# Fitting a minibinder to a PadR-like transcriptional regulator

How do you bind a surface that mixes exposed hydrophobic side chains, small polar residues and flexible positive charges? This site on a PadR-like transcriptional regulator from Alphaproteobacteria has all three, so a binder must cover the greasy parts while compensating polar groups for the water they lose.

Target sequence: MSKIPELTTAEQQTLLAIMIQHPNAYGVSIRDEIKKRTDREYSFGSIYAVLERLEDRGLISSREGEATAARGGRKKQYFAITGPGQLALQASLRALDAMRDGLEIEGASA

Starting minibinder, 81 residues: DEEEIFRAKYAALEEIAREAARLMADGEFTREKGERLRREIDELDMPHEDFIIVRDLIEDAATGRYSPAFIRRQLLRFLAL

Nothing here is measured in a lab: structures and outcomes are all computed predictions. Each variant is compared with the template, meaning the best design so far, and mutations always refer to the binder.

## 1. Q74L

The binder bearing Q74L is predicted to perform like the template, which stays unchanged. In helix 4, Q74 rests against target Y48 and hydrogen-bonds to target E52. Leucine keeps the ring contact but cannot form the bond, suggesting that this bond contributes little.

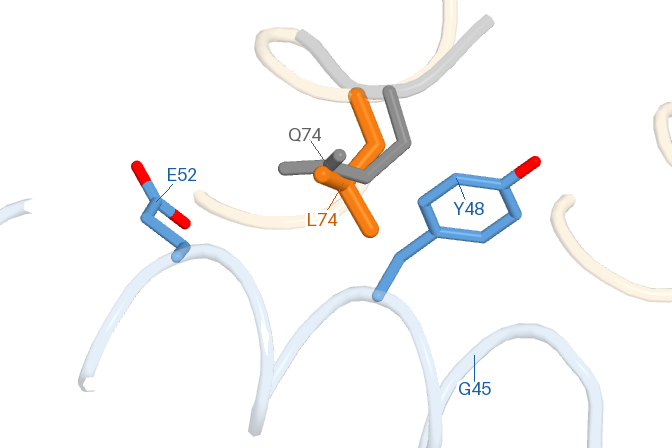
Q74L near target G45, Y48 and E52, with the old side chain gray, the new one orange and target residues blue. The close-ups each come from a single predicted structure, whose polar contacts are dashed; the description keeps to bonds found in a majority of the models.

## 2. R38M and I52E

Together, R38M and I52E make predicted binding much stronger, and this variant becomes the template. Position 38, in helix 2, has no persistent target contact before or after. In helix 3, I52 only grazes target F44, whereas glutamate lies against that ring and forms a salt bridge with target R31. Glutamate suits such a spot, offering methylene groups to the ring and a carboxylate to the arginine. That plausibly explains the gain, though neither mutation is tested alone.

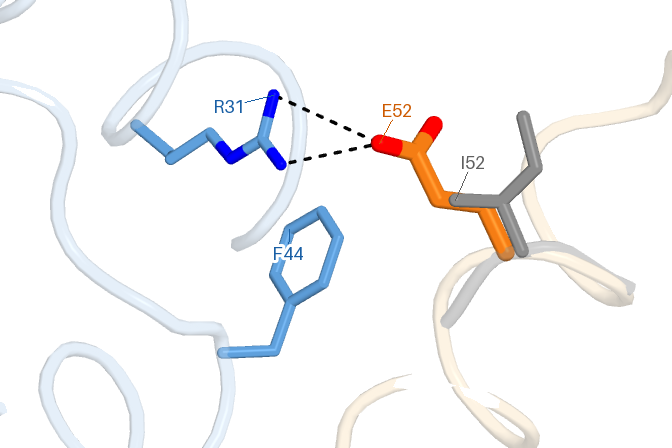
I52E beside target R31 and F44.

## 3. H48F and D60L

The model says H48F with D60L greatly weakens the interface, so both are dropped. In the template, binder loop residue H48 hydrogen-bonds to the backbone of target A70, while D60 in helix 3 bonds to target S43 and the G45 backbone. Neither hydrophobic replacement can make these side-chain bonds. The variant cannot be placed reliably, and either mutation could be responsible.

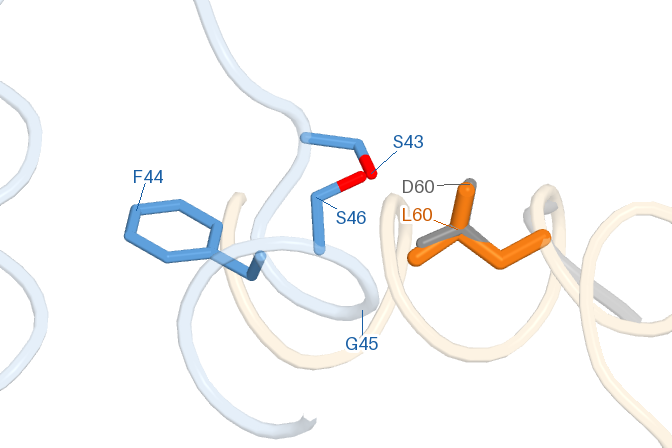
D60L overlaid on the earlier design's pose, with target S43, F44, G45 and S46.

## 4. R65K and F78Y

The binder bearing R65K and F78Y underperforms the template in the prediction and is set aside. Binder loop residue R65 only brushes target S43, while lysine hydrogen-bonds to target S43 and S46. In helix 4, F78 contacts target R74 through packing and a backbone hydrogen bond; tyrosine shifts both to target R71 and also meets target Y48. Binder D56 loses its contact with target S43. These exchanges do not clearly explain the decline.

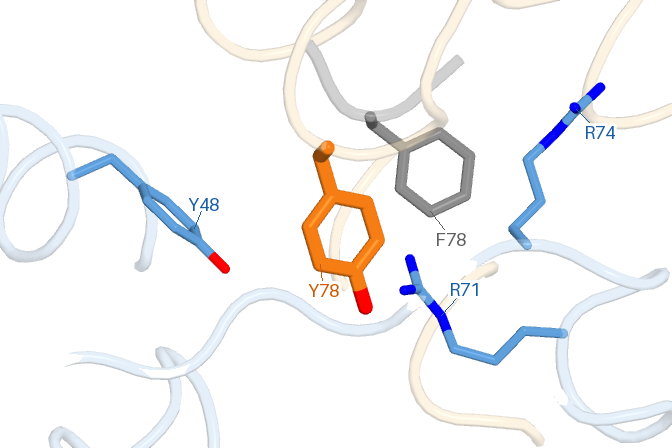
F78Y among target Y48, R71 and R74.

## 5. D50E

D50E makes predicted binding much weaker, so aspartate stays. From helix 3, D50 forms a salt bridge with target R71, but glutamate merely skims target R74. The bridge from binder E14 to target R74 also disappears. Since the charge is unchanged, the extra methylene probably fits poorly beside this target loop.

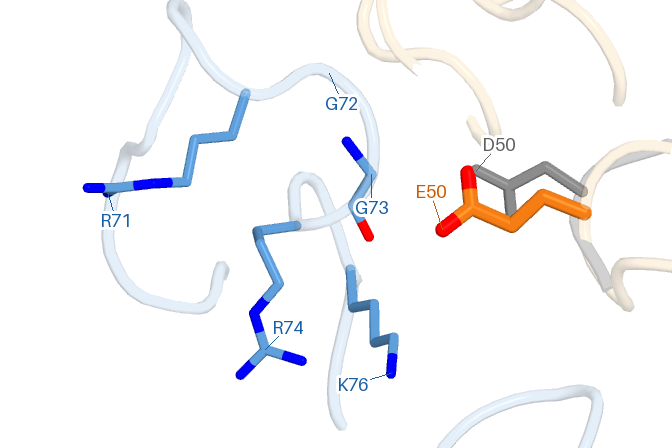
D50E with target R71, G72, G73, R74 and K76.

## 6. R65N

The model says R65N leaves the interface intact, and the template is retained. The binder's loop arginine hardly reaches target S43, and asparagine makes no lasting contact, so there is apparently little to lose.

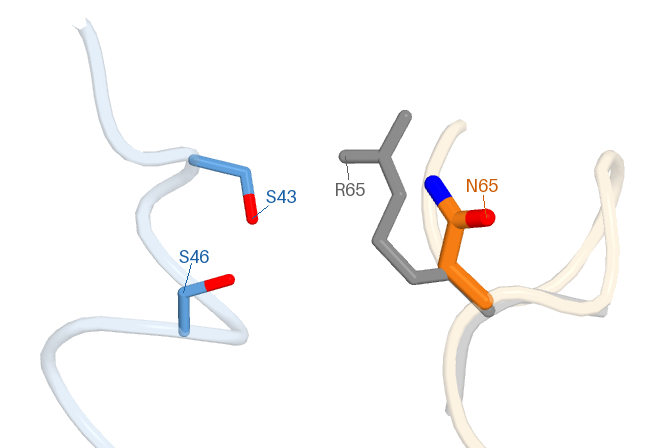
R65N near target S43 and S46.

## 7. I53Y

The binder bearing I53Y is predicted to fall far short of the template and is discarded. In helix 3, I53 nestles against target V28 and F44, a natural hydrophobic match. Tyrosine may be too bulky or too polar there, but the model gives no dependable placement from which to judge.

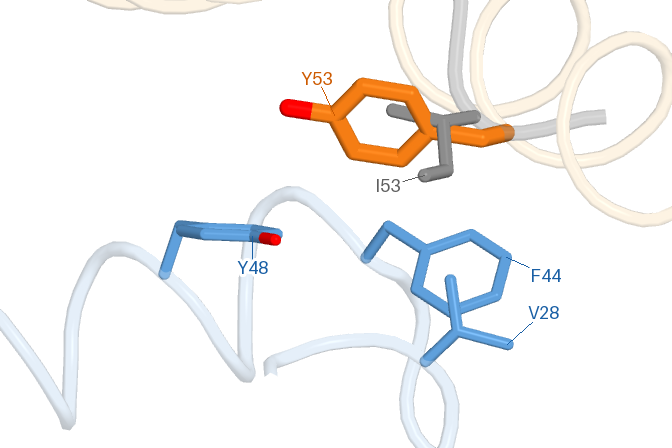
I53Y with target V28, F44 and Y48.

## 8. E49A

E49A makes computed binding much weaker and is not kept. E49, in helix 3, lies against target Y26 and V28, hydrogen-bonds to that tyrosine and pairs with the charge of target K76. Alanine retains only the V28 contact, which points to a need for glutamate's reach and polar tip.

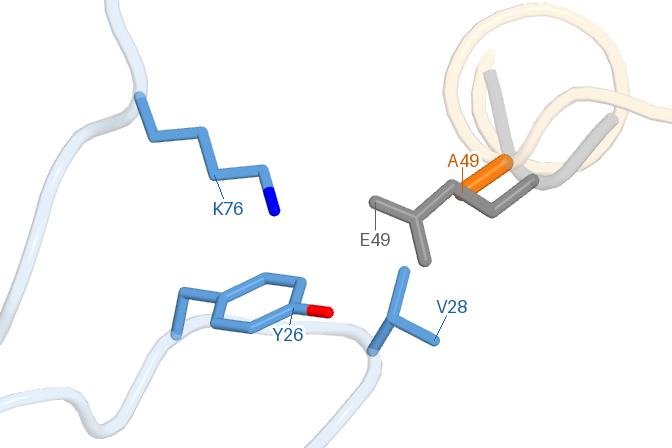
E49A beside target Y26, V28 and K76.

## 9. E14D and D56N

According to the model, E14D with D56N leaves the interface about as strong, so the template stands. In helix 1, the shorter D14 keeps the salt bridge to target R74 but gives up packing against it. In helix 3, N56 reproduces aspartate's contacts with target S43 and F44, including the hydrogen bond to the F44 backbone. That bond apparently needs no negative charge.

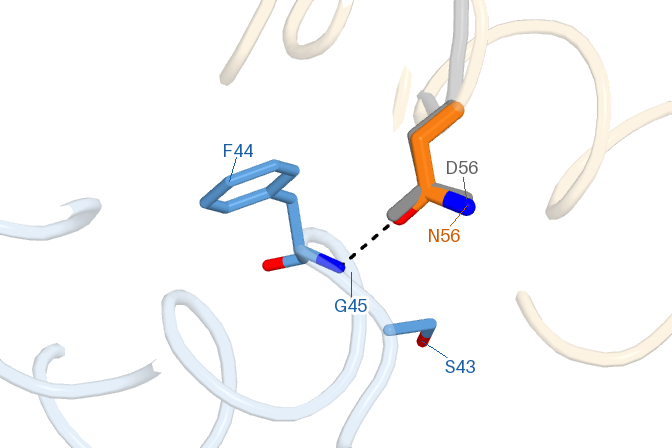
D56N with target S43, F44 and G45.

## 10. D60Y and F78L

The binder bearing D60Y and F78L is predicted to underperform the template by a wide margin, and neither mutation is kept. Tyrosine puts a large ring where D60 bonds to target S43 and the G45 backbone, and leucine removes the binder's aromatic ring near target R74. No trustworthy complex emerges. The parallel with variant 3 casts suspicion on position 60 without isolating it.

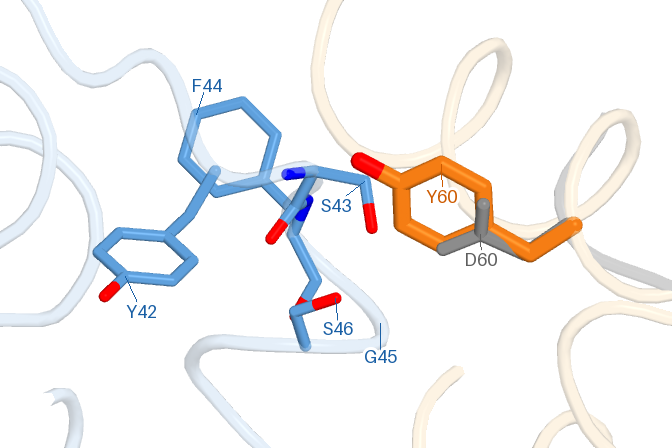
D60Y overlaid on the earlier design's pose, with target Y42 through S46.

## 11. Y66H

Y66H makes predicted binding stronger and joins the template. The binder's loop tyrosine touches target G45, S46 and A49 and hydrogen-bonds to S46. Histidine gives up A49, keeps the rest and adds a bond to the target S46 backbone. Its smaller ring, whose nitrogens can donate or accept hydrogen bonds, seems better matched to this polar patch.

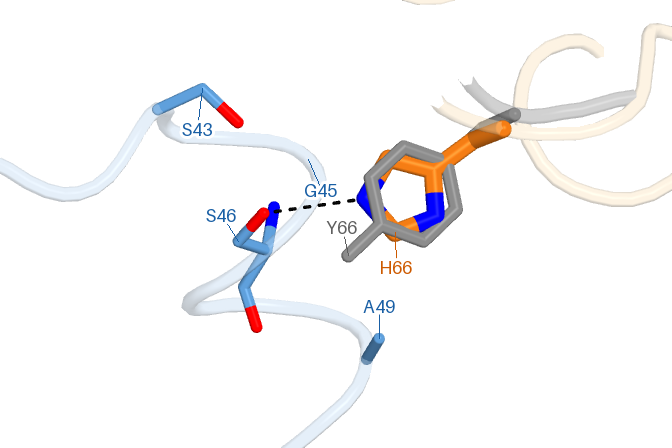
Y66H beside target S43, G45, S46 and A49.

## 12. E14G

The model says E14G leaves interface strength about the same, and the template is unchanged. Glycine removes the salt bridge from helix 1 to target R74. Elsewhere, binder E49 loses its bridge to target K76, while binder L81 gains contact with target K75. The bridges may be dispensable, or the new contact may compensate.

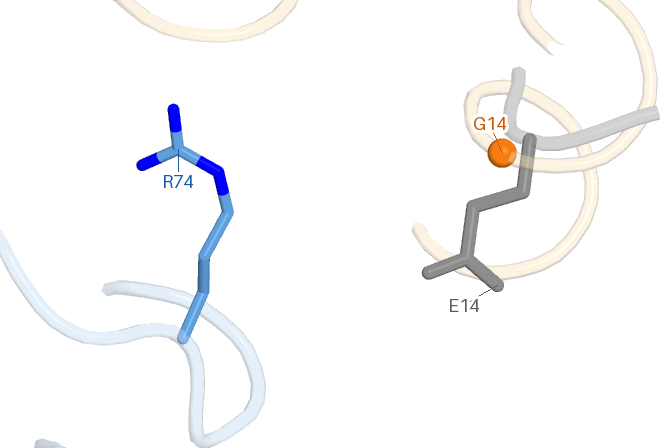
E14G near target R74.

## 13. D50P

The binder bearing D50P does far worse than the template in the prediction and is dropped. In this template D50 holds no stable target contact, and neither does proline. However, binder E52 loses target R31 and F44, and binder L57 loses target Y48. Proline restricts the backbone and lacks an amide hydrogen, so it may distort helix 3 and displace these neighbors.

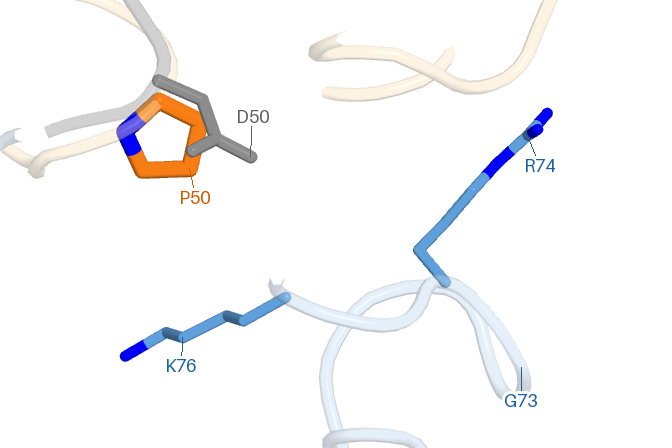
D50P with target G73, R74 and K76.

## 14. E49V

E49V makes modelled binding weaker, so glutamate remains. Valine still touches target V28 but loses the hydrogen bond to target Y26 and the salt bridge to target K76. As with alanine, hydrophobic contact alone seems insufficient.

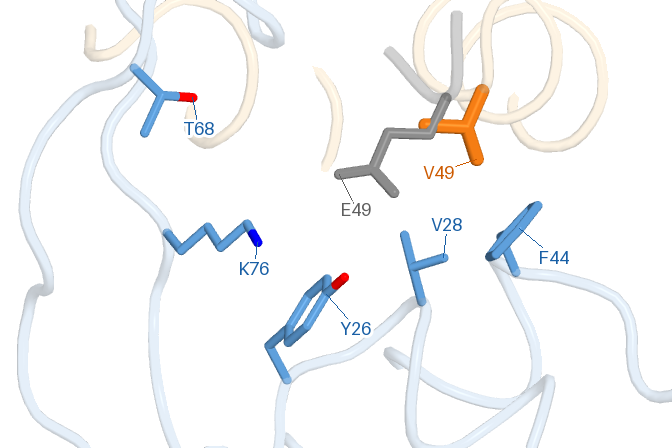
E49V among target Y26, V28, F44, T68 and K76.

## 15. E49I and D60H

The model says E49I with D60H severely weakens the interface, and the pair is rejected. Helix 3 loses the carboxylate that engages target Y26 and K76, along with the one that engages target S43 and G45. The binder's position becomes too uncertain to read new contacts, and the two effects cannot be separated.

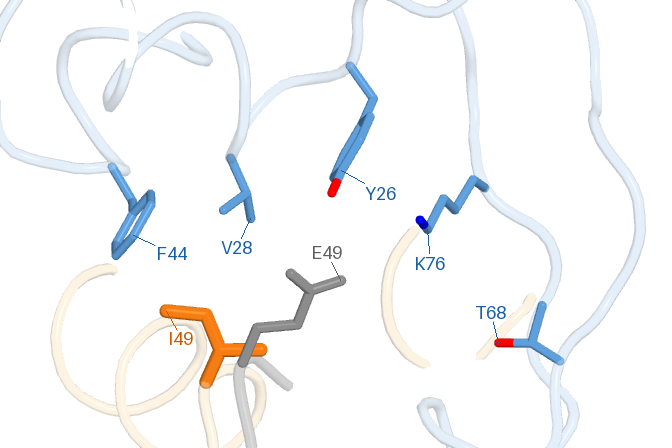
E49I with target Y26, V28, F44, T68 and K76.

## 16. D56S and F78W

The binder bearing D56S and F78W is predicted to outperform the template and replaces it. Serine lets go of target S43 but still touches target F44 and bonds to its backbone. Tryptophan preserves the backbone hydrogen bond to target R74 and adds packing there that F78 lacks in the outgoing template. Binder Q74 also picks up a hydrogen bond to target E52. A broad indole ring is a good partner for arginine, but either mutation could supply the gain.

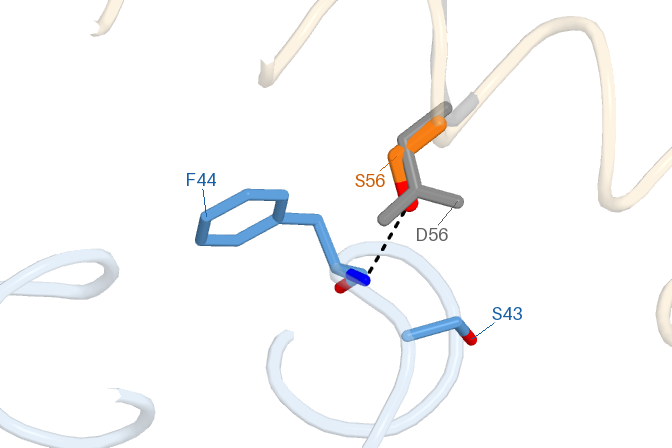
D56S beside target S43 and F44.

## 17. I53L

I53L makes no real difference to predicted binding, so isoleucine stays. Leucine maintains the contacts with target V28 and F44 and reaches target Y48, which binder L57 releases. Unlike tyrosine, an aliphatic side chain of the same size appears to fit.

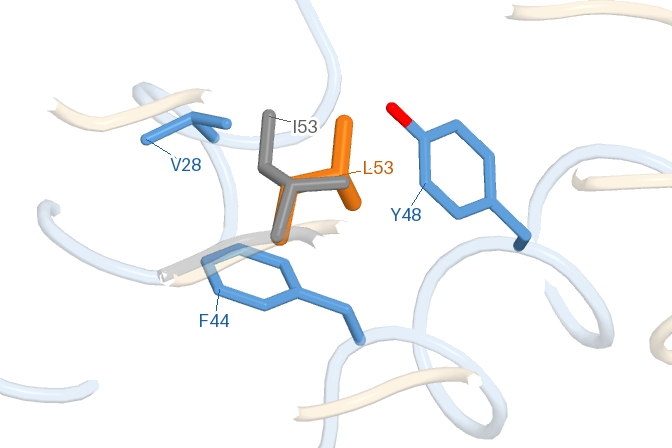
I53L with target V28, F44 and Y48.

## 18. E14D

In the model, E14D leaves the interface about as strong, and it is not carried forward. Aspartate again keeps the salt bridge to target R74 without the packing. Binder Y10 takes over from F6 against target R71, and binder E49 loses its bridge to target K76, again at no evident net cost.

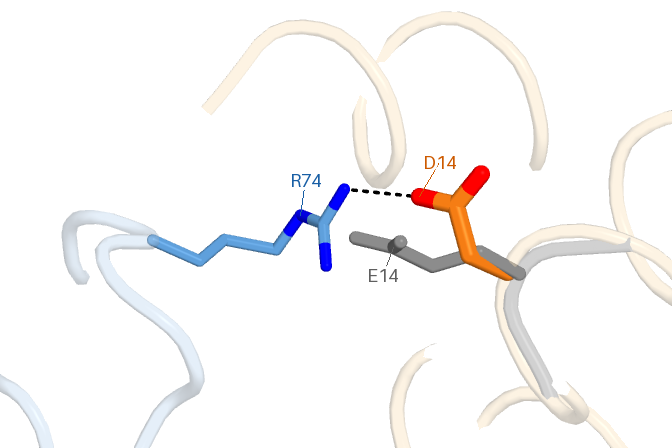
E14D beside target R74.

## 19. E49L

The binder bearing E49L is predicted to trail the template badly and is discarded. Leucine holds on to target V28 but loses target Y26 and K76. New hydrogen bonds from binder Y10 to target R74 and the R71 backbone apparently cannot make up for this.

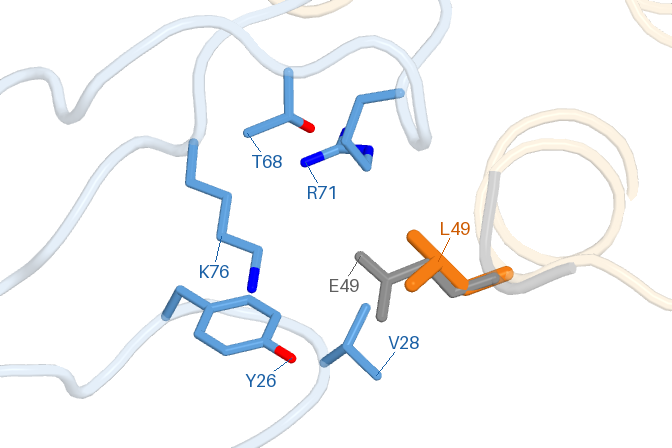
E49L among target Y26, V28, T68, R71 and K76.

## What this target wants from a binder

The best design is variant 16, which carries R38M, I52E, D56S, Y66H and F78W. It is predicted to bind far better than the start, with a confidently modelled interface.

Final sequence: DEEEIFRAKYAALEEIAREAARLMADGEFTREKGERLMREIDELDMPHEDFEIVRSLIEDAATGRHSPAFIRRQLLRWLAL

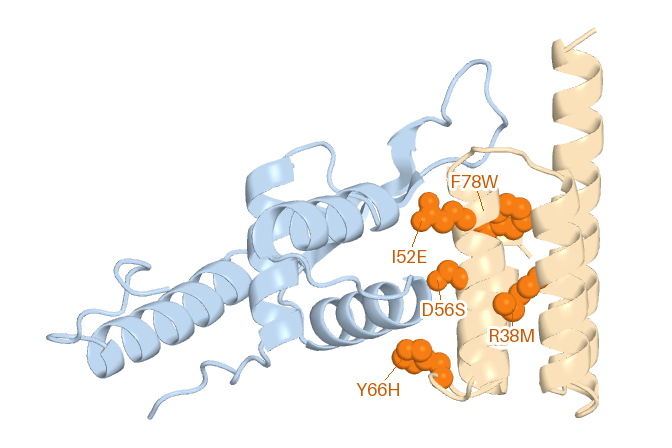
The final complex, with the target pale blue, the binder pale orange and side chains that differ from the start as orange spheres.

The predictions favor a helix 3 that surrounds hydrophobic contact with well-placed acids. Isoleucine or leucine at binder position 53 covers target V28 and F44. Glutamate at 49 reaches target Y26 and K76, and the tyrosine may matter more, since the lysine bridge can lapse without a net penalty. Glutamate at 52, facing target R31, and aspartate at 60, facing target S43 and G45, also look favorable, as does a small hydrogen-bonding residue at 56, though that evidence comes from paired mutations.

Beyond that helix, the predictions favor histidine at binder position 66 against target S46, and tryptophan at 78 against target R74 when accompanied by serine at 56. Binder positions 14, 65 and 74 tolerate the single mutations tried.

The changes to avoid, by these predictions, are nonpolar residues at binder position 49, glutamate or proline at 50, tyrosine at 53 and, less certainly, bulky replacements for the aspartate at 60.